# Side-chain variants of a minibinder against a Novosphingobium plasmid stabilization system protein

The starting design was a helical, 70-residue minibinder modelled against a largely helical face of a plasmid stabilization system protein from Novosphingobium.

Target sequence: MRRLVFHELADKDARRATEDYALTAGLDVALRFVYRLQDTYASIARAPDGGSPRWAYELSVPGLRSRSVKGFPWAAFYLVAEDRIEILRLLHLQSDIPAWLAADPEA

Starting design: MKKLDRLVAEAARGEGSDKMLEDLAEIKQELKDLIRYGDGNKLVKYKSLLALVKVFMKNAREQIAEAAAQ

Co-folded model of the target and the binder:
Amino acid sequence: MRRLVFHELADKDARRATEDYALTAGLDVALRFVYRLQDTYASIARAPDGGSPRWAYELSVPGLRSRSVKGFPWAAFYLVAEDRIEILRLLHLQSDIPAWLAADPEA
Amino acid sequence: MKKLDRLVAEAARGEGSDKMLEDLAEIKQELKDLIRYGDGNKLVKYKSLLALVKVFMKNAREQIAEAAAQ
């Protein structure tokens, strides 16, 4: 399996989502979210071509793929490189996905 | 991280304690070590669990303080 490389924004996305669930829905929901998120990353590492290419076409980003987090309204966005998989963002499915994918990591 | 699952269940039952805070501090340190030396494919899991543990410790301290004020 290829190595996963997490971009800084993907780290921040995951931490913010986890904290929000912990504060608004409970520690048990937040913990389940983290386990399901890790399952998603494991699936990406095991079968990177199984992710949806939908957003590559809509945003004109060749190679962009996404996988939904089972049981939660989030998707992980990634690119497959020669020797690694780059996890770019974890975004809420009802968010302005084009805007967030274009966002500067420093913002 | 079966210990964290158990502690979450205990907290849901209102069982916050100094022992729970000690256990969480150990888990916090373990997660910091895993972030530095652990499986890179689980890095976001470790960082997300660390964020969860920090909220958990805050909640446990509040439960202890609330019980002391009764």

The binder's third helix made most of the contacts, running from Leu43 on target Phe6 to Phe56 on target Leu27. The preceding loop reached target Leu4 and Gln38, while the first helix lay against target Leu27, Asp28, Leu31 and Tyr35. All structures and mutational effects were inferred from computational predictions, not measured.

## Round 1: histidine in place of Leu49

With histidine in place of Leu49, binding was expected to fall far below that of the parent sequence. The leucine, in the third helix, had rested on target Val34, and the variant could not be placed reliably. A polar ring probably suited this hydrophobic contact poorly.

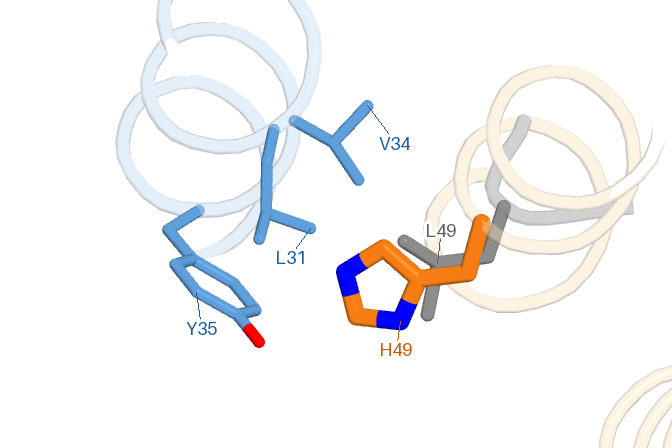
Histidine (orange) in place of Leu49 (gray), overlaid on the parent pose beside target Leu31, Val34 and Tyr35 (blue). Dashes in these pictures mark polar contacts in a single prediction; the text counts only contacts that most of the models share.

## Round 2: lysine in place of Leu52

There was reason to expect much weaker binding with lysine in place of Leu52. This third-helix leucine had nestled among target Thr18, Leu27, Ala30 and Leu31. No dependable complex emerged, plausibly because burying a charge in that mostly nonpolar patch was costly.

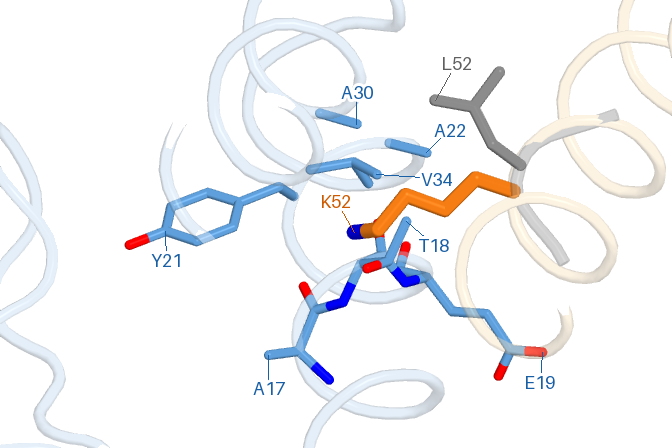
Lysine in place of Leu52, overlaid on the parent pose near target Thr18, Ala22, Ala30 and Val34.

## Round 3: glutamate in place of Asp5

For predicted binding, glutamate in place of Asp5 was essentially inconsequential. The longer acid, on the first helix, preserved the hydrogen bond and packing with target Tyr35 and also reached target Leu31. That added reach brought no evident benefit, and aspartate was retained.

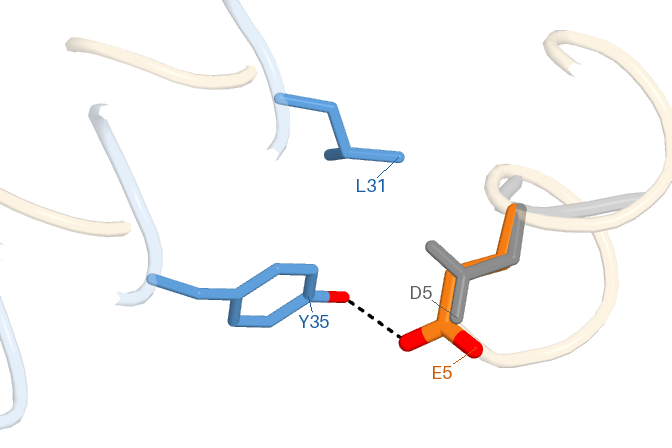
Glutamate in place of Asp5, with target Leu31 and Tyr35.

## Round 4: tryptophan in place of Val55

Introduced into the parent sequence, tryptophan in place of Val55 impaired modelled binding. The third-helix valine had touched target Ala22 and Leu23, whereas tryptophan touched Ala22 and Leu27. Binder Ser48 also lost contact with target Thr18, suggesting that the bulky ring disturbed the seating of the helix.

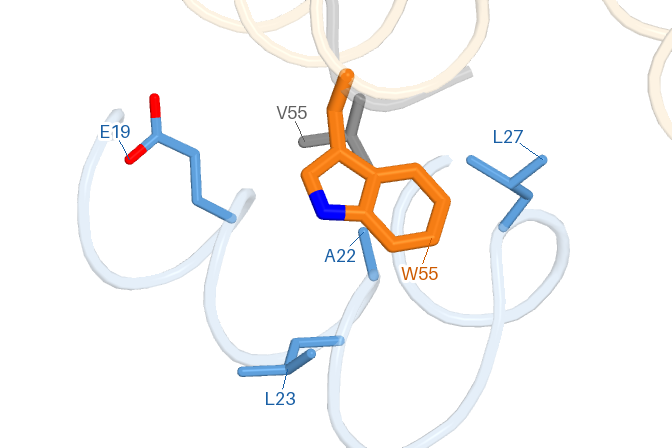
Tryptophan in place of Val55, with target Ala22, Leu23 and Leu27.

## Round 5: methionine in place of Ser48

With methionine in place of Ser48, binding was expected to decrease. The third-helix serine had met target Thr18 and Val34, and methionine added Ala14 and Arg15. However, binder Leu52 parted from target Leu27, and binder Val55 from target Ala22, so the larger side chain may have propped the helix away.

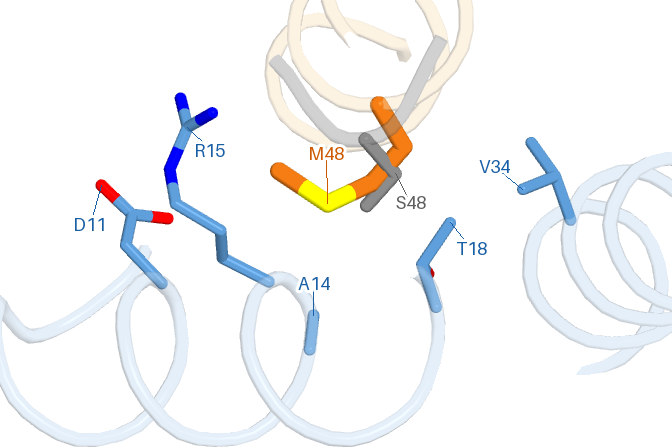
Methionine in place of Ser48, with target Ala14, Arg15, Thr18 and Val34.

## Round 6: proline in place of Leu43

Proline in place of Leu43 gave reason to expect far weaker binding. The leucine had lain against target Phe6 at the start of the third helix, and the variant found no convincing position. Proline may have sacrificed that packing, constrained the backbone unfavorably, or both.

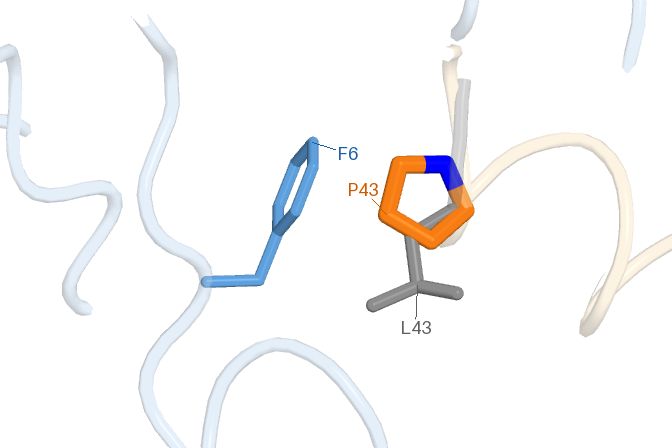
Proline in place of Leu43, overlaid on the parent pose beside target Phe6.

## Round 7: tryptophan in place of Leu49

For computed binding, tryptophan in place of Leu49 was severely harmful. The binder adopted a different pose, in which this residue left target Val34 for Arg15, Thr18 and Glu19, hydrogen bonding to the last. Together with the histidine result, this suggested that the original site accommodated an aliphatic side chain better than a rigid ring.

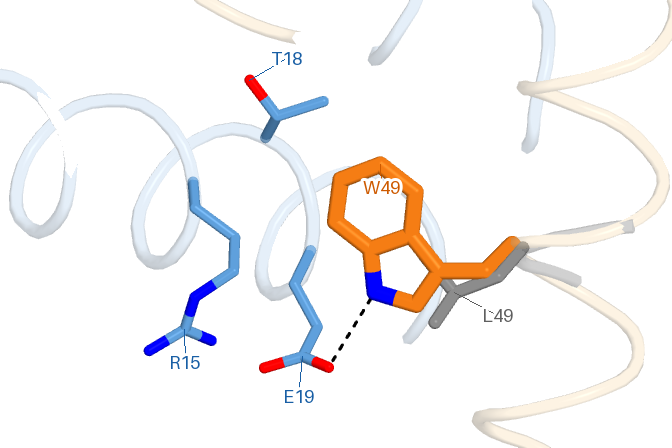
Tryptophan in place of Leu49, with the parent binder overlaid on the new pose near target Arg15, Thr18 and Glu19.

## Round 8: phenylalanine in place of Leu4

Swapped into the binder's first helix, phenylalanine in place of Leu4 weakened predicted binding. Leucine had only grazed target Leu31, whereas the ring packed against it. Binder Val55 meanwhile lost target Leu23, so the closer local fit may have come at a cost elsewhere.

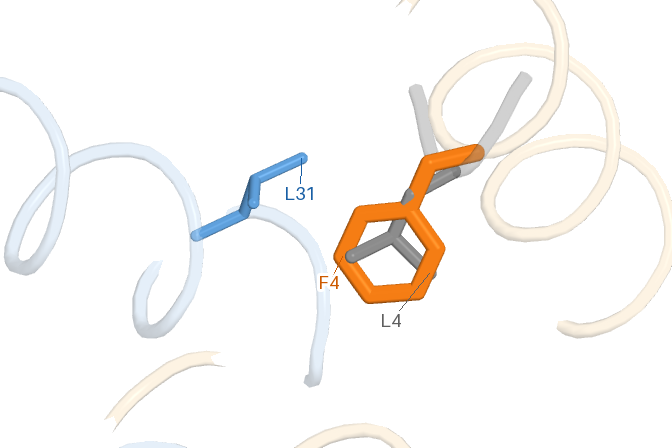
Phenylalanine in place of binder Leu4, with target Leu31.

## Round 9: lysine in place of Arg36

With lysine in place of Arg36, binding was expected to stay about level with the parent sequence. Neither side chain engaged the target consistently from this second-helix position, and the positive charge was conserved. The mutation was not carried forward.

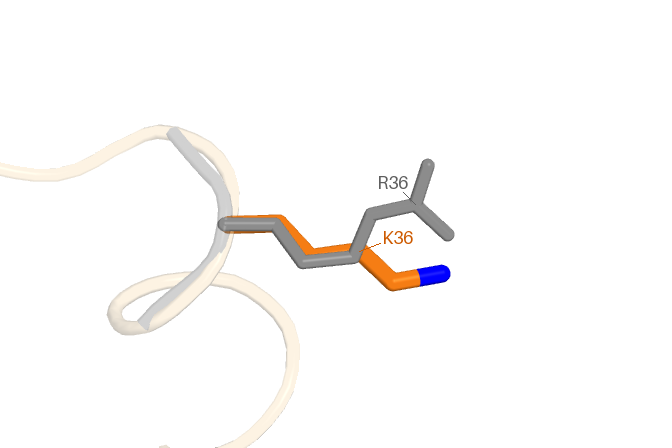
Lysine in place of Arg36, with no target residue near enough to be drawn.

## Round 10: glutamate in place of Leu52

There were grounds to expect much weaker binding with glutamate in place of Leu52. Leucine's packing against target Thr18, Leu27, Ala30 and Leu31 gave way to an uncertain arrangement. Charges of both signs had now fared badly here, consistent with a need for a hydrophobic side chain.

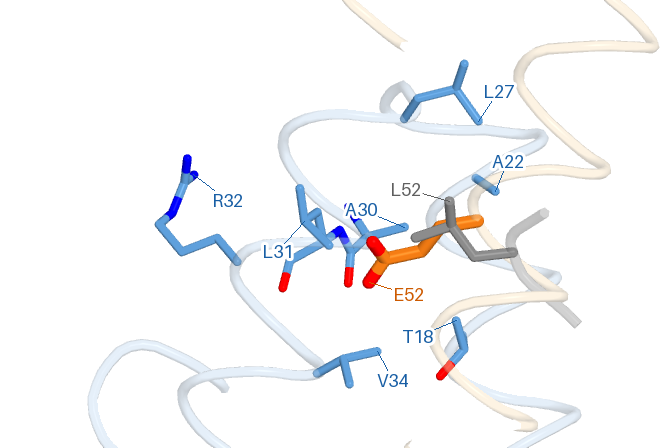
Glutamate in place of Leu52, overlaid on the parent pose near target Thr18, Leu27, Ala30 and Leu31.

## Round 11: serine in place of Lys45

For modelled binding, serine in place of Lys45 was harmful. The third-helix lysine had stretched across target Tyr35 and Gln38, but serine reached only Gln38, and binder Leu52 lost target Leu27. The hydrocarbon portion of lysine probably supplied packing that serine could not.

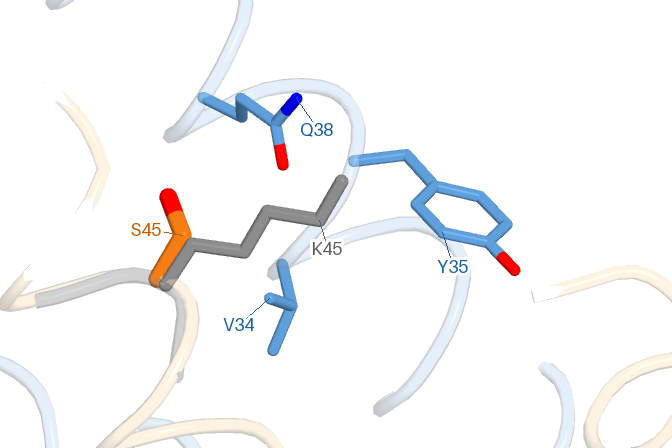
Serine in place of Lys45, with target Val34, Tyr35 and Gln38.

## Round 12: serine in place of Lys47

Introduced into the parent sequence, serine in place of Lys47 boosted predicted binding. This third-helix lysine had formed a salt bridge with target Asp11 but sat close to the positive charge of target Arg15. Serine hydrogen bonded to Asp11 and still touched Arg15, which gained a contact with binder Ala51.

Relief of repulsion may have helped, although the close approach of the two charges had also disappeared in several earlier variants without benefit. The closer packing allowed by a smaller residue may therefore have mattered too. This variant became the parent sequence.

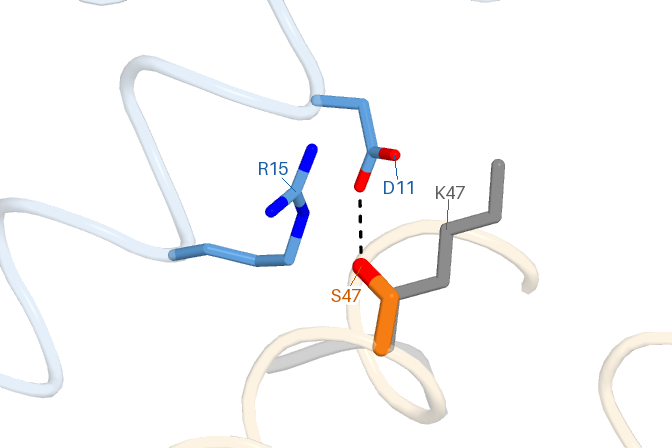
Serine in place of Lys47, with target Asp11 and Arg15.

## Round 13: glutamate in place of Val44

With glutamate in place of Val44, binding was expected to drop sharply relative to the new parent sequence. Valine, early in the third helix, had fitted against target Phe6, Asp11 and Tyr41. The variant yielded no trustworthy pose, perhaps because its carboxylate would have been confined between aromatic rings and another acid.

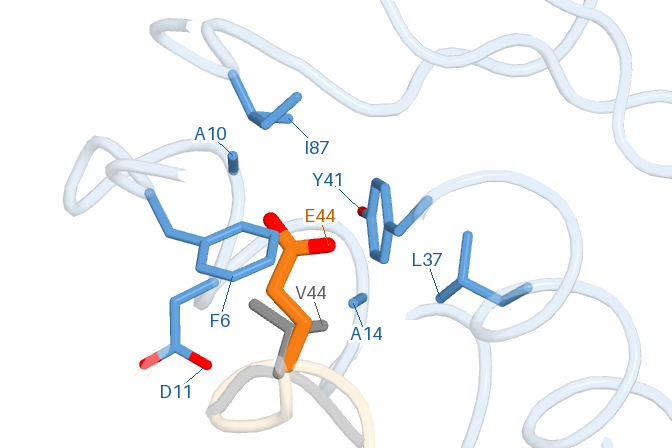
Glutamate in place of Val44, overlaid on the parent pose near target Phe6, Asp11 and Tyr41.

## Round 14: valine in place of Phe56

There was reason to expect stronger binding with valine in place of Phe56. Both side chains met target Leu27 from the third helix, while binder Val8 lost target Asp28, and binder Ser48 and Leu52 lost target Thr18. These contacts did not explain the improvement. The mutation joined Ser47 in the parent sequence.

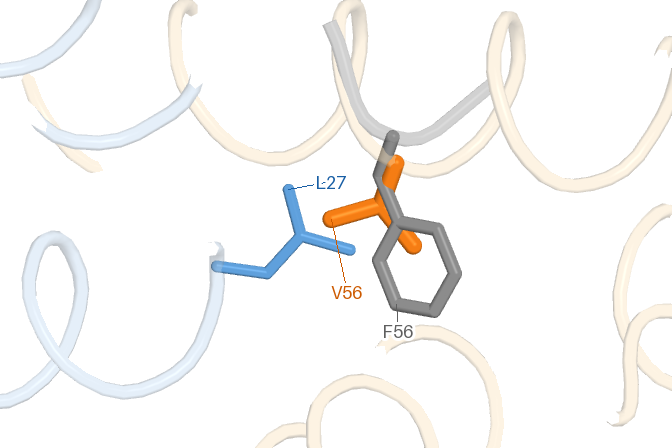
Valine in place of Phe56, with target Leu27.

## Round 15: tyrosine in place of Lys45

For computed binding, tyrosine in place of Lys45 made little difference. The ring kept target Tyr35 and Gln38 and added Val34, while binder Asp5 lost target Leu31 and binder Lys42 lost target Gln38. Alongside the serine result at this position, this suggested that reach mattered more than charge. Lysine was retained.

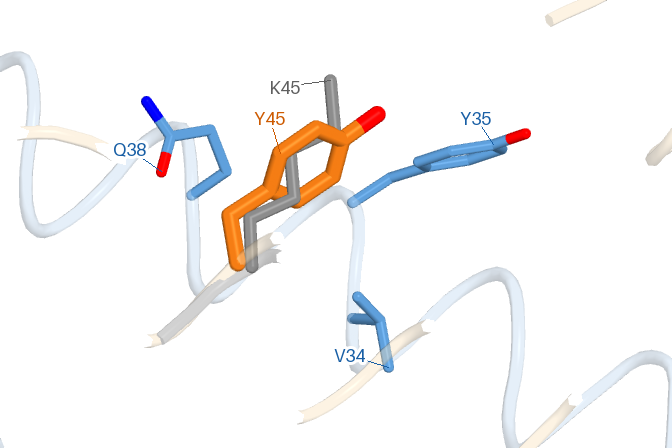
Tyrosine in place of Lys45, with target Val34, Tyr35 and Gln38.

## Round 16: alanine in place of Ser48

Swapped into the parent sequence, alanine in place of Ser48 left predicted binding about the same and was not adopted. Both residues touched target Val34. Given the earlier decline with methionine, small size appeared more important here than the hydroxyl group.

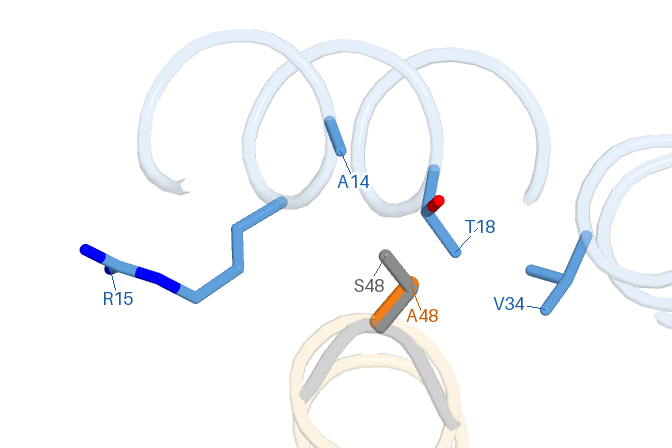
Alanine in place of Ser48, with target Ala14, Arg15, Thr18 and Val34.

## The final design and the target's preferences

The best design carried serine in place of Lys47 and valine in place of Phe56. Its interface was modelled with confidence, and its predicted binding was far better than that of the starting design.

Final sequence: MKKLDRLVAEAARGEGSDKMLEDLAEIKQELKDLIRYGDGNKLVKYSSLLALVKVVMKNAREQIAEAAAQ

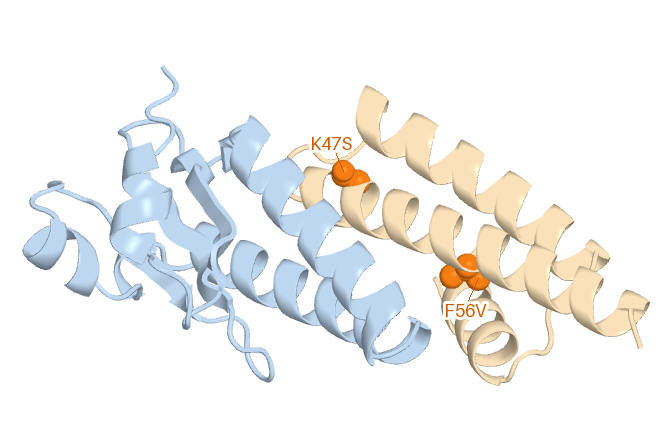
The final complex, with the target pale blue, the binder pale orange and the side chains of binder Ser47 and Val56 as orange spheres.

The predictions favored an aliphatic face on the binder's third helix: Leu43 and Val44 against target Phe6, Leu49 against target Val34, Leu52 against target Ala30 and Leu31, and compact valines at 55 and 56 against target Ala22 and Leu27. They also favored a small residue at binder position 48, one long enough at 45 to reach target Tyr35, and serine at 47, which in the final model hydrogen bonded to both target Asp11 and Arg15. Outside this helix, either acid at binder position 5 hydrogen bonded to target Tyr35, and binder Asn41, which was never varied, did so to the backbone of target Leu4.

The predictions weighed most heavily against glutamate at binder position 44, either charge at 52, histidine or tryptophan at 49, and proline at 43. They also disfavored added bulk at binder positions 4, 48 and 55, where new local contacts came with losses elsewhere.